The target is an acylphosphatase from Micrococcales.

Target sequence: MVRVHVVVHGMVQGVGFRFSARVEAQRHGVTGWVRNRSDGAVEAELEGEPAAIDRMLAWFDEGPPGASVSSMTSSDLEPTGEPGFRVLS

Starting antibody Fv, with heavy and light chains each numbered sequentially: VH: QVQLVQSGAEVKKPGASVKVSCKASGYTYTPSTLHWVRQAPGQGLEWIGYIVPMDGDAYYNQKFKNRVTMTRDTSTSTAYMELSRLRSEDTAVYYCARRIFTIEPDVGQLSIWGQGTTLTVSS VL: DIQMTQSPSSLSASVGDRVTITCKASQSSSGGGEYYVNWYQQKPGKAPKLLIYATSNLESGVPSRFSGSGSGTDFTLTISPVQAEDFATYYCQQKYKGLYTFGAGTKLELK

In silico complex, binder last:
Amino acid sequence: MVRVHVVVHGMVQGVGFRFSARVEAQRHGVTGWVRNRSDGAVEAELEGEPAAIDRMLAWFDEGPPGASVSSMTSSDLEPTGEPGFRVLS
Amino acid sequence: QVQLVQSGAEVKKPGASVKVSCKASGYTYTPSTLHWVRQAPGQGLEWIGYIVPMDGDAYYNQKFKNRVTMTRDTSTSTAYMELSRLRSEDTAVYYCARRIFTIEPDVGQLSIWGQGTTLTVSS
Amino acid sequence: DIQMTQSPSSLSASVGDRVTITCKASQSSSGGGEYYVNWYQQKPGKAPKLLIYATSNLESGVPSRFSGSGSGTDFTLTISPVQAEDFATYYCQQKYKGLYTFGAGTKLELK
Repeated sequence: MVRVHVVVHGMVQGVGFRFSARVEAQRHGVTGWVRNRSDGAVEAELEGEPAAIDRMLAWFDEGPPGASVSSMTSSDLEPTGEPGFRVLS
Repeated sequence: QVQLVQSGAEVKKPGASVKVSCKASGYTYTPSTLHWVRQAPGQGLEWIGYIVPMDGDAYYNQKFKNRVTMTRDTSTSTAYMELSRLRSEDTAVYYCARRIFTIEPDVGQLSIWGQGTTLTVSS
Repeated sequence: DIQMTQSPSSLSASVGDRVTITCKASQSSSGGGEYYVNWYQQKPGKAPKLLIYATSNLESGVPSRFSGSGSGTDFTLTISPVQAEDFATYYCQQKYKGLYTFGAGTKLELK
């Protein structure tokens, strides 16, 4: 199990990013959370098998239709084992 | 250190196919994508697509979508690009290159490149 | 699609000169947001080498005589002072909406 912290910048809020991220996380068995930040970024923590995390990061780099991701930063975290994928405010 | 080592030069006739390999050494897991980029003689760089090596999904430049297939073999840490229905204009050097997801701003930079594989397509 | 227009297509310089290479991304959207470019150096017969990522960050091992700047759609690579080993072709590159686009290149030649 791998856990990562990810932040994406660009035209990423107001485009359904968080909702679509939950759909993608559920599809690939990824747990964690996603939120909008006050600086306009989308922030998440993602936990899952290495292949699922790579897929999720490639997805975050593109986002849903209407999004335009200009940069991404990710870093490793210790897995928590918490179930579910939450959309935070 | 991670290095990308590509297969040797290829000479093909129009209509044939070619499969170029790209082997990664220094096996440290890092979230990444592997890209293919070509350069015709005297020309600039042209992006072909990428594969997510851990899960095998590939994404192609629409220019090549019907002629290119990207695959990998995780047991040998080797990626492959196959280009079919070759034409003389496919003559180029083909590079593999790695984009590493990292804590530094990642804006799609390709940080590690293979040495290139020369493909010549001639009658 | 984004097009990356590099200028000039070639230039001549002497060792010790200051040179500036520009890269302009096409304006296909008025949505705003910050855009970035990456810069690569390629010597004859060699693979491209990443020099600068995210507009202004030097890749590890790249000399500080290389610098990058820019915002919006206009970006520059500056080499000051030019050294003998800097005569090469330079490419800008951008990722935008899943597409990876390179400029046509700028050849830096010894005067």

All structures are computed, and each effect reflects a model's rating of the predicted interface rather than a measurement.

The first mutant carries light Lys97Glu, in CDR-L3, where the lysine grazes target Ala67 and Ser68. It comes out far behind the starting design, which remains the baseline. The model cannot place the mutant on the target with confidence, so there are no new contacts to read. Reversing the charge is a plausible cause, although these faint contacts do not show why.

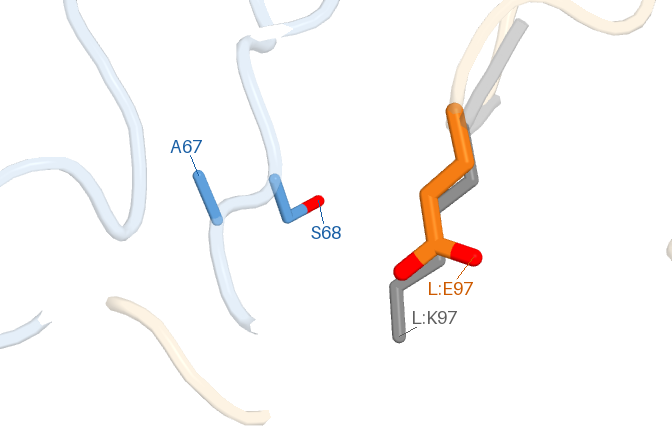
Light Lys97Glu laid onto the baseline pose near target Ala67 and Ser68, with the old side chain gray, the new one orange and target residues blue. In every panel, a dashed line is a polar contact in that particular model; the text counts only contacts that most of the models share.

Heavy Glu104Asp shortens a CDR-H3 side chain that lightly touches target Met72 and Thr73. The prediction puts this mutant far behind, again without a reliable placement. Both residues are acidic, so the loss may come from the shorter reach of aspartate or its different backbone preferences.

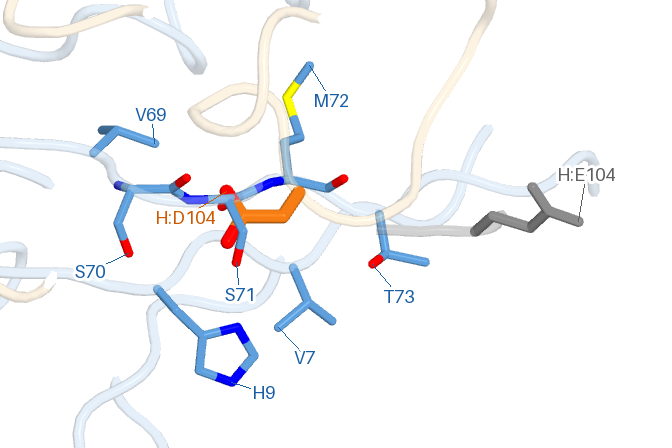
Heavy Glu104Asp laid onto the baseline pose, with target residues including Ser71, Met72 and Thr73.

In the same loop, heavy Thr102Leu replaces a residue whose backbone hydrogen-bonds to that of target Ser74. This mutant comes out ahead and becomes the baseline. In place of that bond, the leucine packs against target Ser74, Ser75 and Asp76, while heavy Tyr29 gains contact with target Val2. A longer nonpolar side chain probably covers more of this target strand than threonine can.

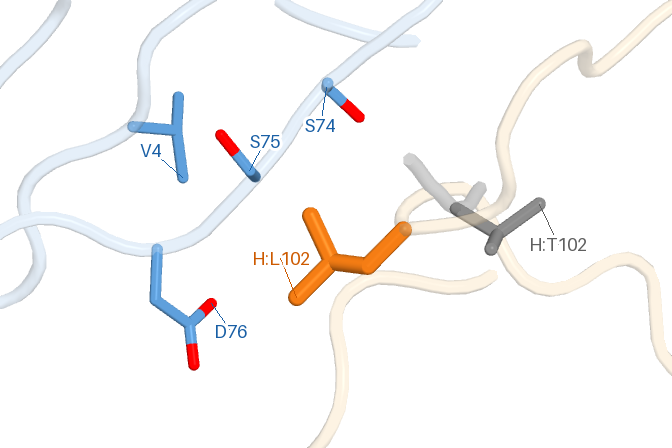
Heavy Thr102Leu beside target Val4, Ser74, Ser75 and Asp76.

Light Ser30Ala removes a hydroxyl from a CDR-L1 residue that just reaches target Met11. The result is about level with the baseline, and serine stays. Alanine has no lasting contact with the target, and two contacts elsewhere lapse: heavy Tyr29 with target Val2, and heavy Met54 with target Pro50. None of these interactions appears to contribute much.

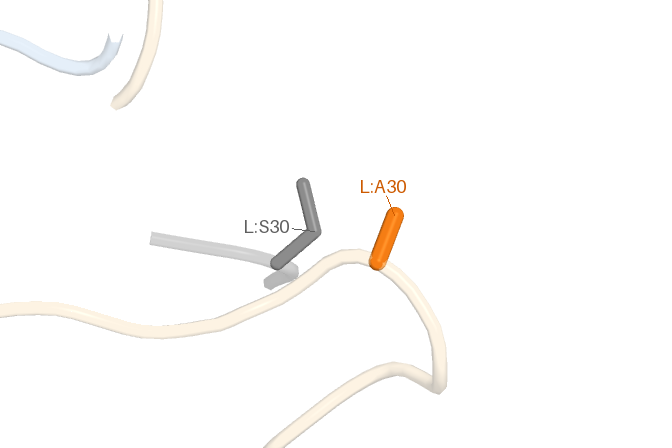
Light Ser30Ala, with no target residue near enough to be drawn.

Next door, light Gly31Thr adds a branched side chain where glycine makes no consistent contact with the target. The mutant falls far behind in the prediction, and its placement is uncertain. Contacts do not explain this. Glycine allows backbone angles and tight spaces that threonine tolerates poorly, so the loop may need it to keep its shape.

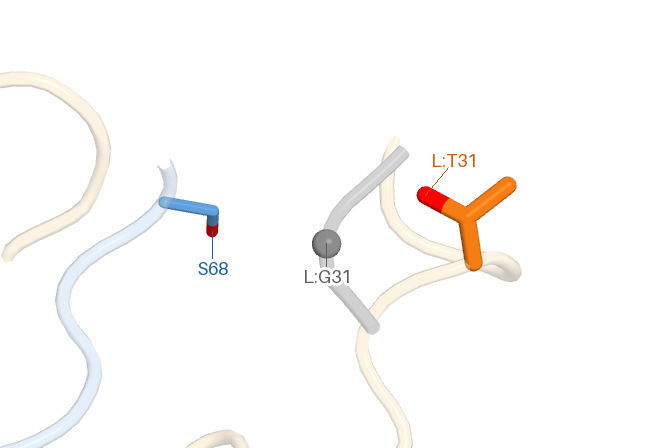
Light Gly31Thr laid onto the baseline pose near target Ser68.

Heavy Tyr29Asp alters CDR-H1, where the tyrosine lies against target Val2, Pro50 and Asp54 and hydrogen-bonds to both Asp54 and the Pro50 backbone. It comes out far behind, and the model finds no dependable arrangement for the complex. The likely reasons are the loss of the ring and its hydroxyl, and the arrival of a negative charge beside target Asp54.

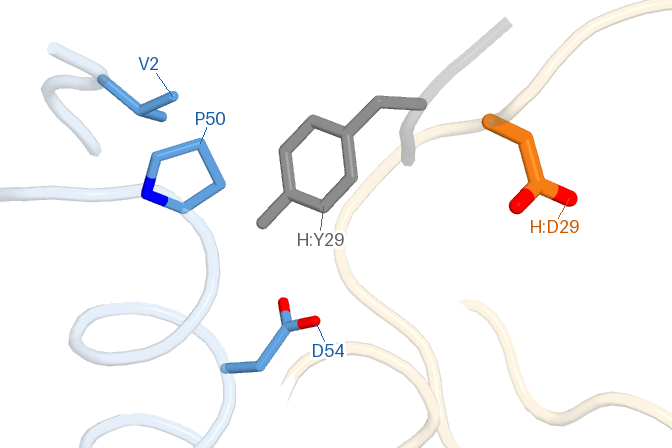
Heavy Tyr29Asp with target Val2, Pro50 and Asp54.

Light Tyr36Phe takes the hydroxyl off a CDR-L1 ring that rests on target Ser70 and Ser71. The prediction is essentially unchanged, and the baseline keeps tyrosine. Phenylalanine rests on the same two serines, which suggests that the ring supplies the useful contact and the hydroxyl is dispensable.

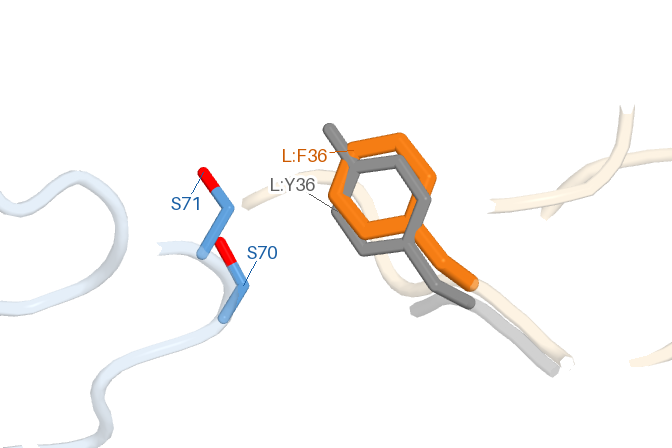
Light Tyr36Phe beside target Ser70 and Ser71.

In CDR-H2, heavy Asp57Asn neutralizes a residue that packs against target Arg55 and forms a salt bridge with it. Mutant and baseline come out roughly even, so aspartate is retained. Asparagine only brushes the arginine. The bridge seems to add little, as often happens when the attraction between surface charges is offset by the cost of shedding water.

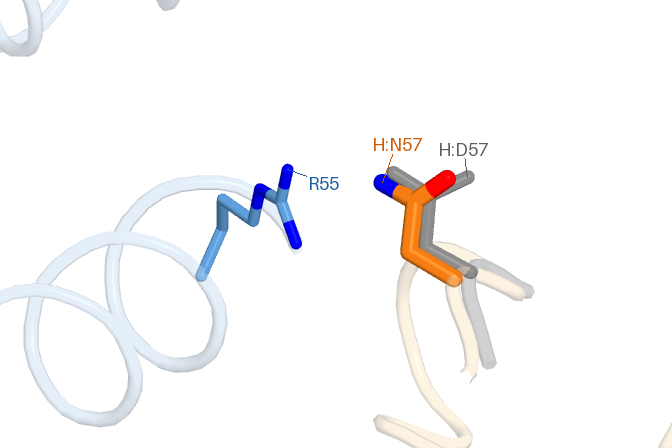
Heavy Asp57Asn beside target Arg55.

Heavy Val52Ala trims a CDR-H2 side chain that sits against target Asp54. This leaves the mutant far behind, with no trustworthy position on the target. Removing two methyl groups probably opens a gap where the loop meets the target helix.

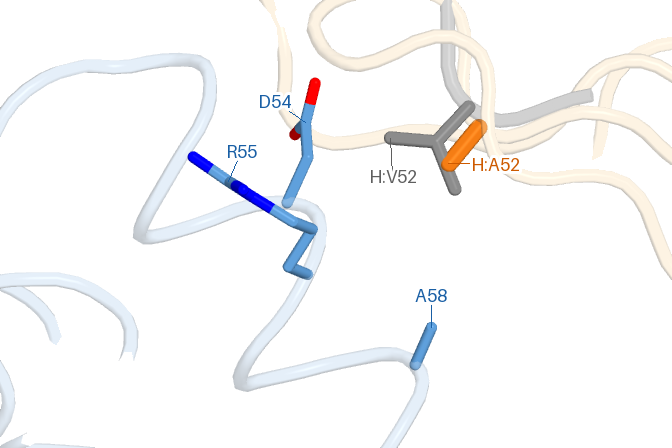
Heavy Val52Ala with target Asp54, Arg55 and Ala58.

Light Tyr36Glu puts a flexible acid in place of the ring that covers target Ser70 and Ser71. The prediction places it far behind. Glutamate holds no steady contact, and although neighboring light Tyr35 now meets target Val69 and Ser70, that does not make up the loss. Since phenylalanine is tolerated, light position 36 appears to need an aromatic surface.

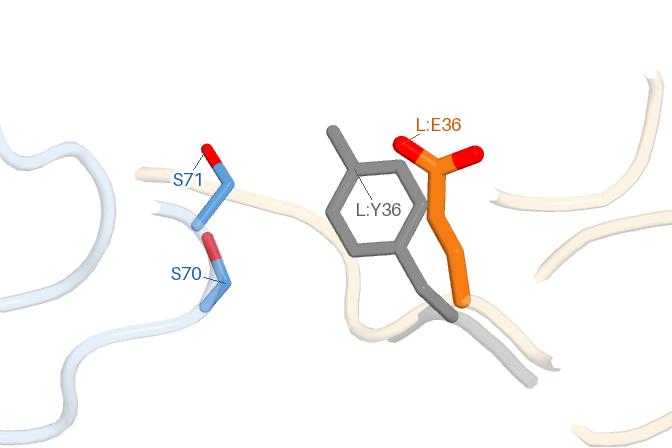
Light Tyr36Glu beside target Ser70 and Ser71.

Heavy Tyr29Phe keeps the ring that touches target Val2, Pro50 and Asp54 but removes its hydrogen-bonding hydroxyl. It comes out far behind the baseline. The ring still meets Pro50 and Asp54, but both hydrogen bonds and the Val2 contact are gone. Heavy Ser32 gains a backbone hydrogen bond to target Asp54, and heavy Met54 leaves target Pro50. Here the hydroxyl seems important, unlike that of light Tyr36: the cost of a substitution depends on what the deleted group does at its site.

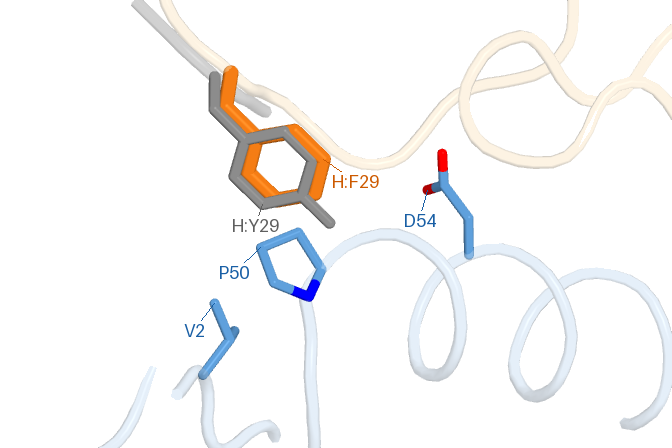
Heavy Tyr29Phe with target Val2, Pro50 and Asp54.

Heavy Tyr50Phe makes the same chemical change in CDR-H2, at a residue in marginal contact with target Ala58. The mutant comes out behind. Phenylalanine has no persistent target contact, but so faint an interaction hardly explains the result. The hydroxyl may instead help to organize the antibody's own loops.

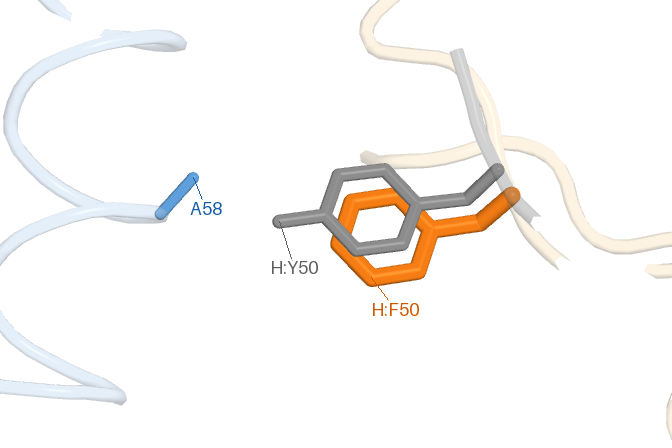
Heavy Tyr50Phe near target Ala58.

Light Lys97Val replaces a lysine that, in the current baseline, skims target Glu62, Ala67 and Ser68. It lands far behind in the prediction, although valine still grazes Glu62 and Ser68. Both valine and glutamate give up the positive charge, so attraction to the acidic area around target Glu62 may matter more than direct contact.

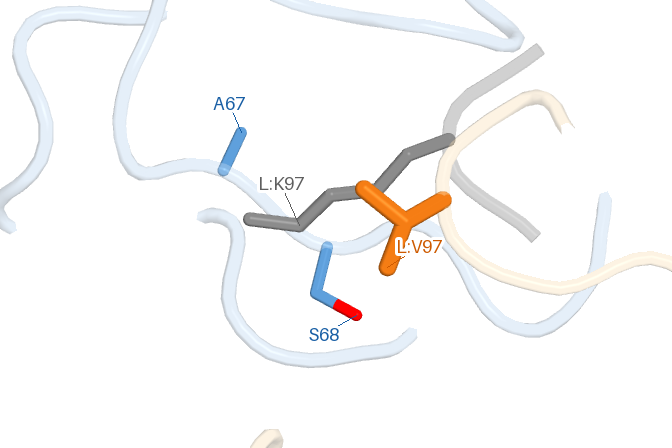
Light Lys97Val near target Ala67 and Ser68.

Heavy Tyr29Trp sets a larger ring where tyrosine touches target Val2 and hydrogen-bonds to target Pro50 and Asp54. This mutant also comes out far behind. Tryptophan packs against all three residues but makes neither hydrogen bond, and heavy Met54 loses touch with target Pro50. Together, the substitutions at this position suggest that aromatic bulk cannot replace a well-placed hydroxyl.

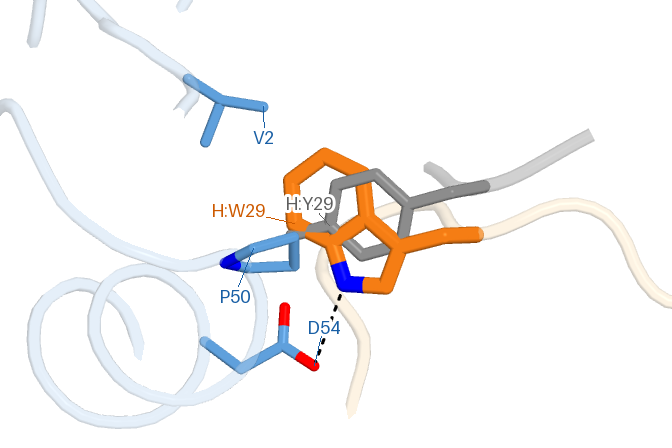
Heavy Tyr29Trp with target Val2, Pro50 and Asp54.

In CDR-L3, light Tyr100Asn swaps a ring at the fringe of target Asp61 for a small amide. The mutant drops far behind, and the model cannot settle on how it docks. That slight contact does not account for the loss. The ring may brace nearby loops, including the residues that engage target Asp61.

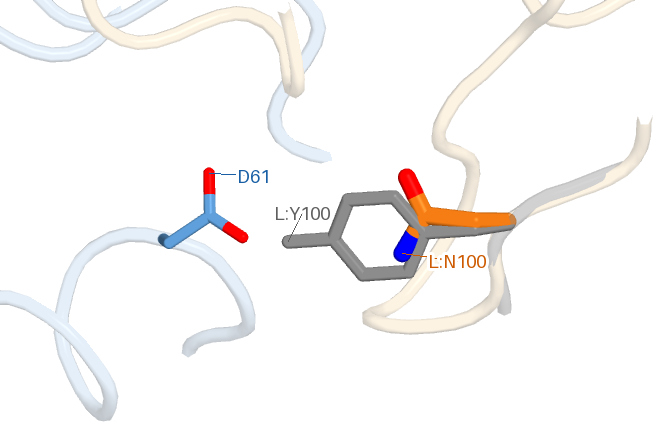
Light Tyr100Asn laid onto the baseline pose near target Asp61.

Heavy Glu104Ile puts a branched hydrocarbon in place of a glutamate that now packs against target Thr73. It comes out behind. Isoleucine keeps the Thr73 contact, and heavy Met54 parts from target Pro50, a loss that is tolerated in light Ser30Ala. The contacts therefore give no clear cause. With aspartate also disfavored, glutamate's combination of length and polarity may be what suits this loop.

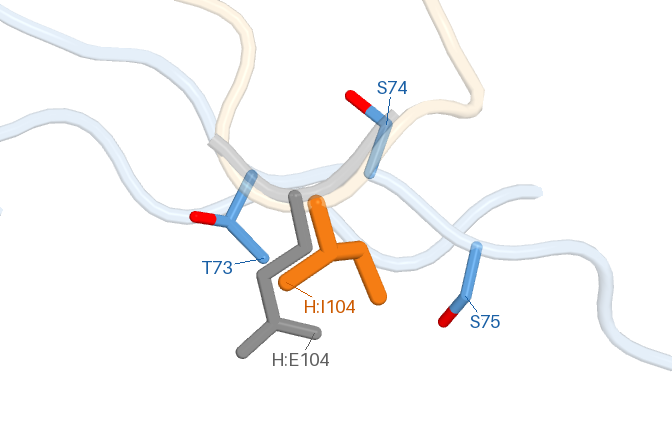
Heavy Glu104Ile with target Thr73, Ser74 and Ser75.

Heavy Val52Ile adds one carbon to the side chain lying against target Asp54. The prediction puts it ahead, and it joins heavy Thr102Leu in the baseline. Isoleucine keeps the Asp54 contact and also reaches target Ala58, one helical turn along, although heavy Tyr29 loses target Val2. The order of alanine, valine and isoleucine suggests that filling the space against this helix is rewarded.

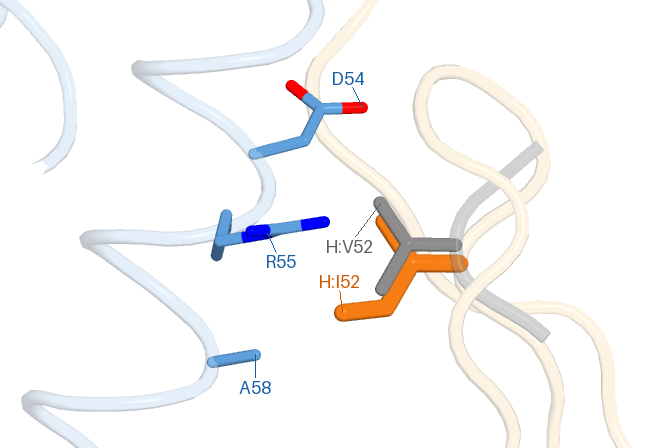
Heavy Val52Ile with target Asp54, Arg55 and Ala58.

Heavy Pro105Glu changes a CDR-H3 residue in glancing contact with target Ser71, Met72 and Thr73. It comes out ahead and is carried forward. The new residue makes a backbone hydrogen bond to target Thr73. Heavy Leu102 and Ile103 gain backbone hydrogen bonds to target Ser74 as heavy Phe101 loses one, and Leu102 also reaches target Val4. Proline restricts the backbone and lacks an amide hydrogen, so its removal probably lets the loop pair better with the target strand. Whether the added charge helps is unresolved.

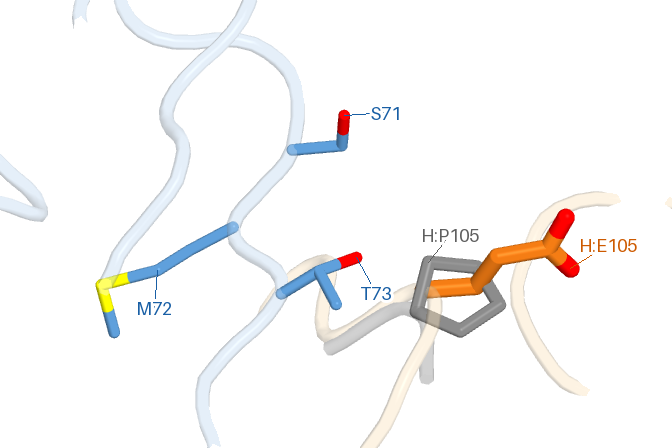
Heavy Pro105Glu with target Ser71, Met72 and Thr73.

The best design overall is heavy Thr102Leu + Val52Ile + Pro105Glu, with the light chain unchanged. It comes out far ahead of the start, and its interface is predicted with confidence.

Final sequence: VH: QVQLVQSGAEVKKPGASVKVSCKASGYTYTPSTLHWVRQAPGQGLEWIGYIIPMDGDAYYNQKFKNRVTMTRDTSTSTAYMELSRLRSEDTAVYYCARRIFLIEEDVGQLSIWGQGTTLTVSS VL: DIQMTQSPSSLSASVGDRVTITCKASQSSSGGGEYYVNWYQQKPGKAPKLLIYATSNLESGVPSRFSGSGSGTDFTLTISPVQAEDFATYYCQQKYKGLYTFGAGTKLELK

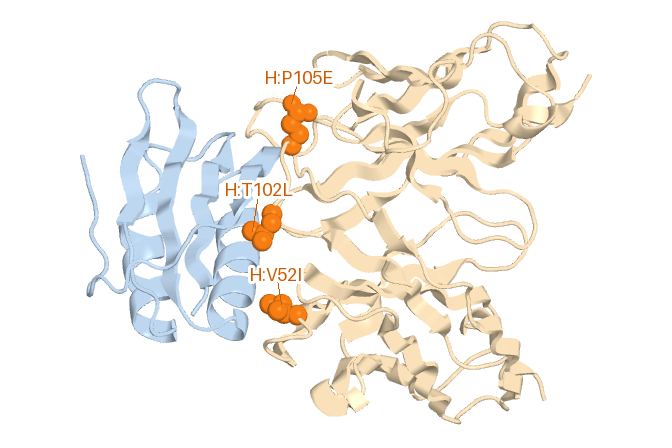
The final complex, with the target pale blue, the antibody pale orange and the side chains from heavy Thr102Leu + Val52Ile + Pro105Glu as orange spheres.

The predictions favor a binder that engages both the target's helical stretch from Pro50 to Glu62 and its strand from Val69 to Asp76. On the helix, they favor tyrosine at heavy 29, hydrogen-bonded to target Asp54, and isoleucine at heavy 52, spanning target Asp54 and Ala58. Heavy Pro31, Met54 and Phe101 add nonpolar packing, while heavy Arg99 and light Lys95 form salt bridges with target Asp61, though no mutant tests these five.

Along the strand, the predictions favor a CDR-H3 backbone free to hydrogen-bond with target Met72, Thr73 and Ser74, with leucine at heavy 102 and glutamate at heavy 104 and 105. An aromatic ring at light 36 covers target Ser70. Its hydroxyl appears optional, as do that of light Ser30 and the charge of heavy Asp57.

The changes to avoid are removing the hydroxyl of heavy Tyr29, shrinking heavy 52 and replacing contact rings with acids. The predictions also favor keeping heavy Tyr50 and light Gly31, Lys97 and Tyr100, since a residue with little or no target contact can still be costly to replace.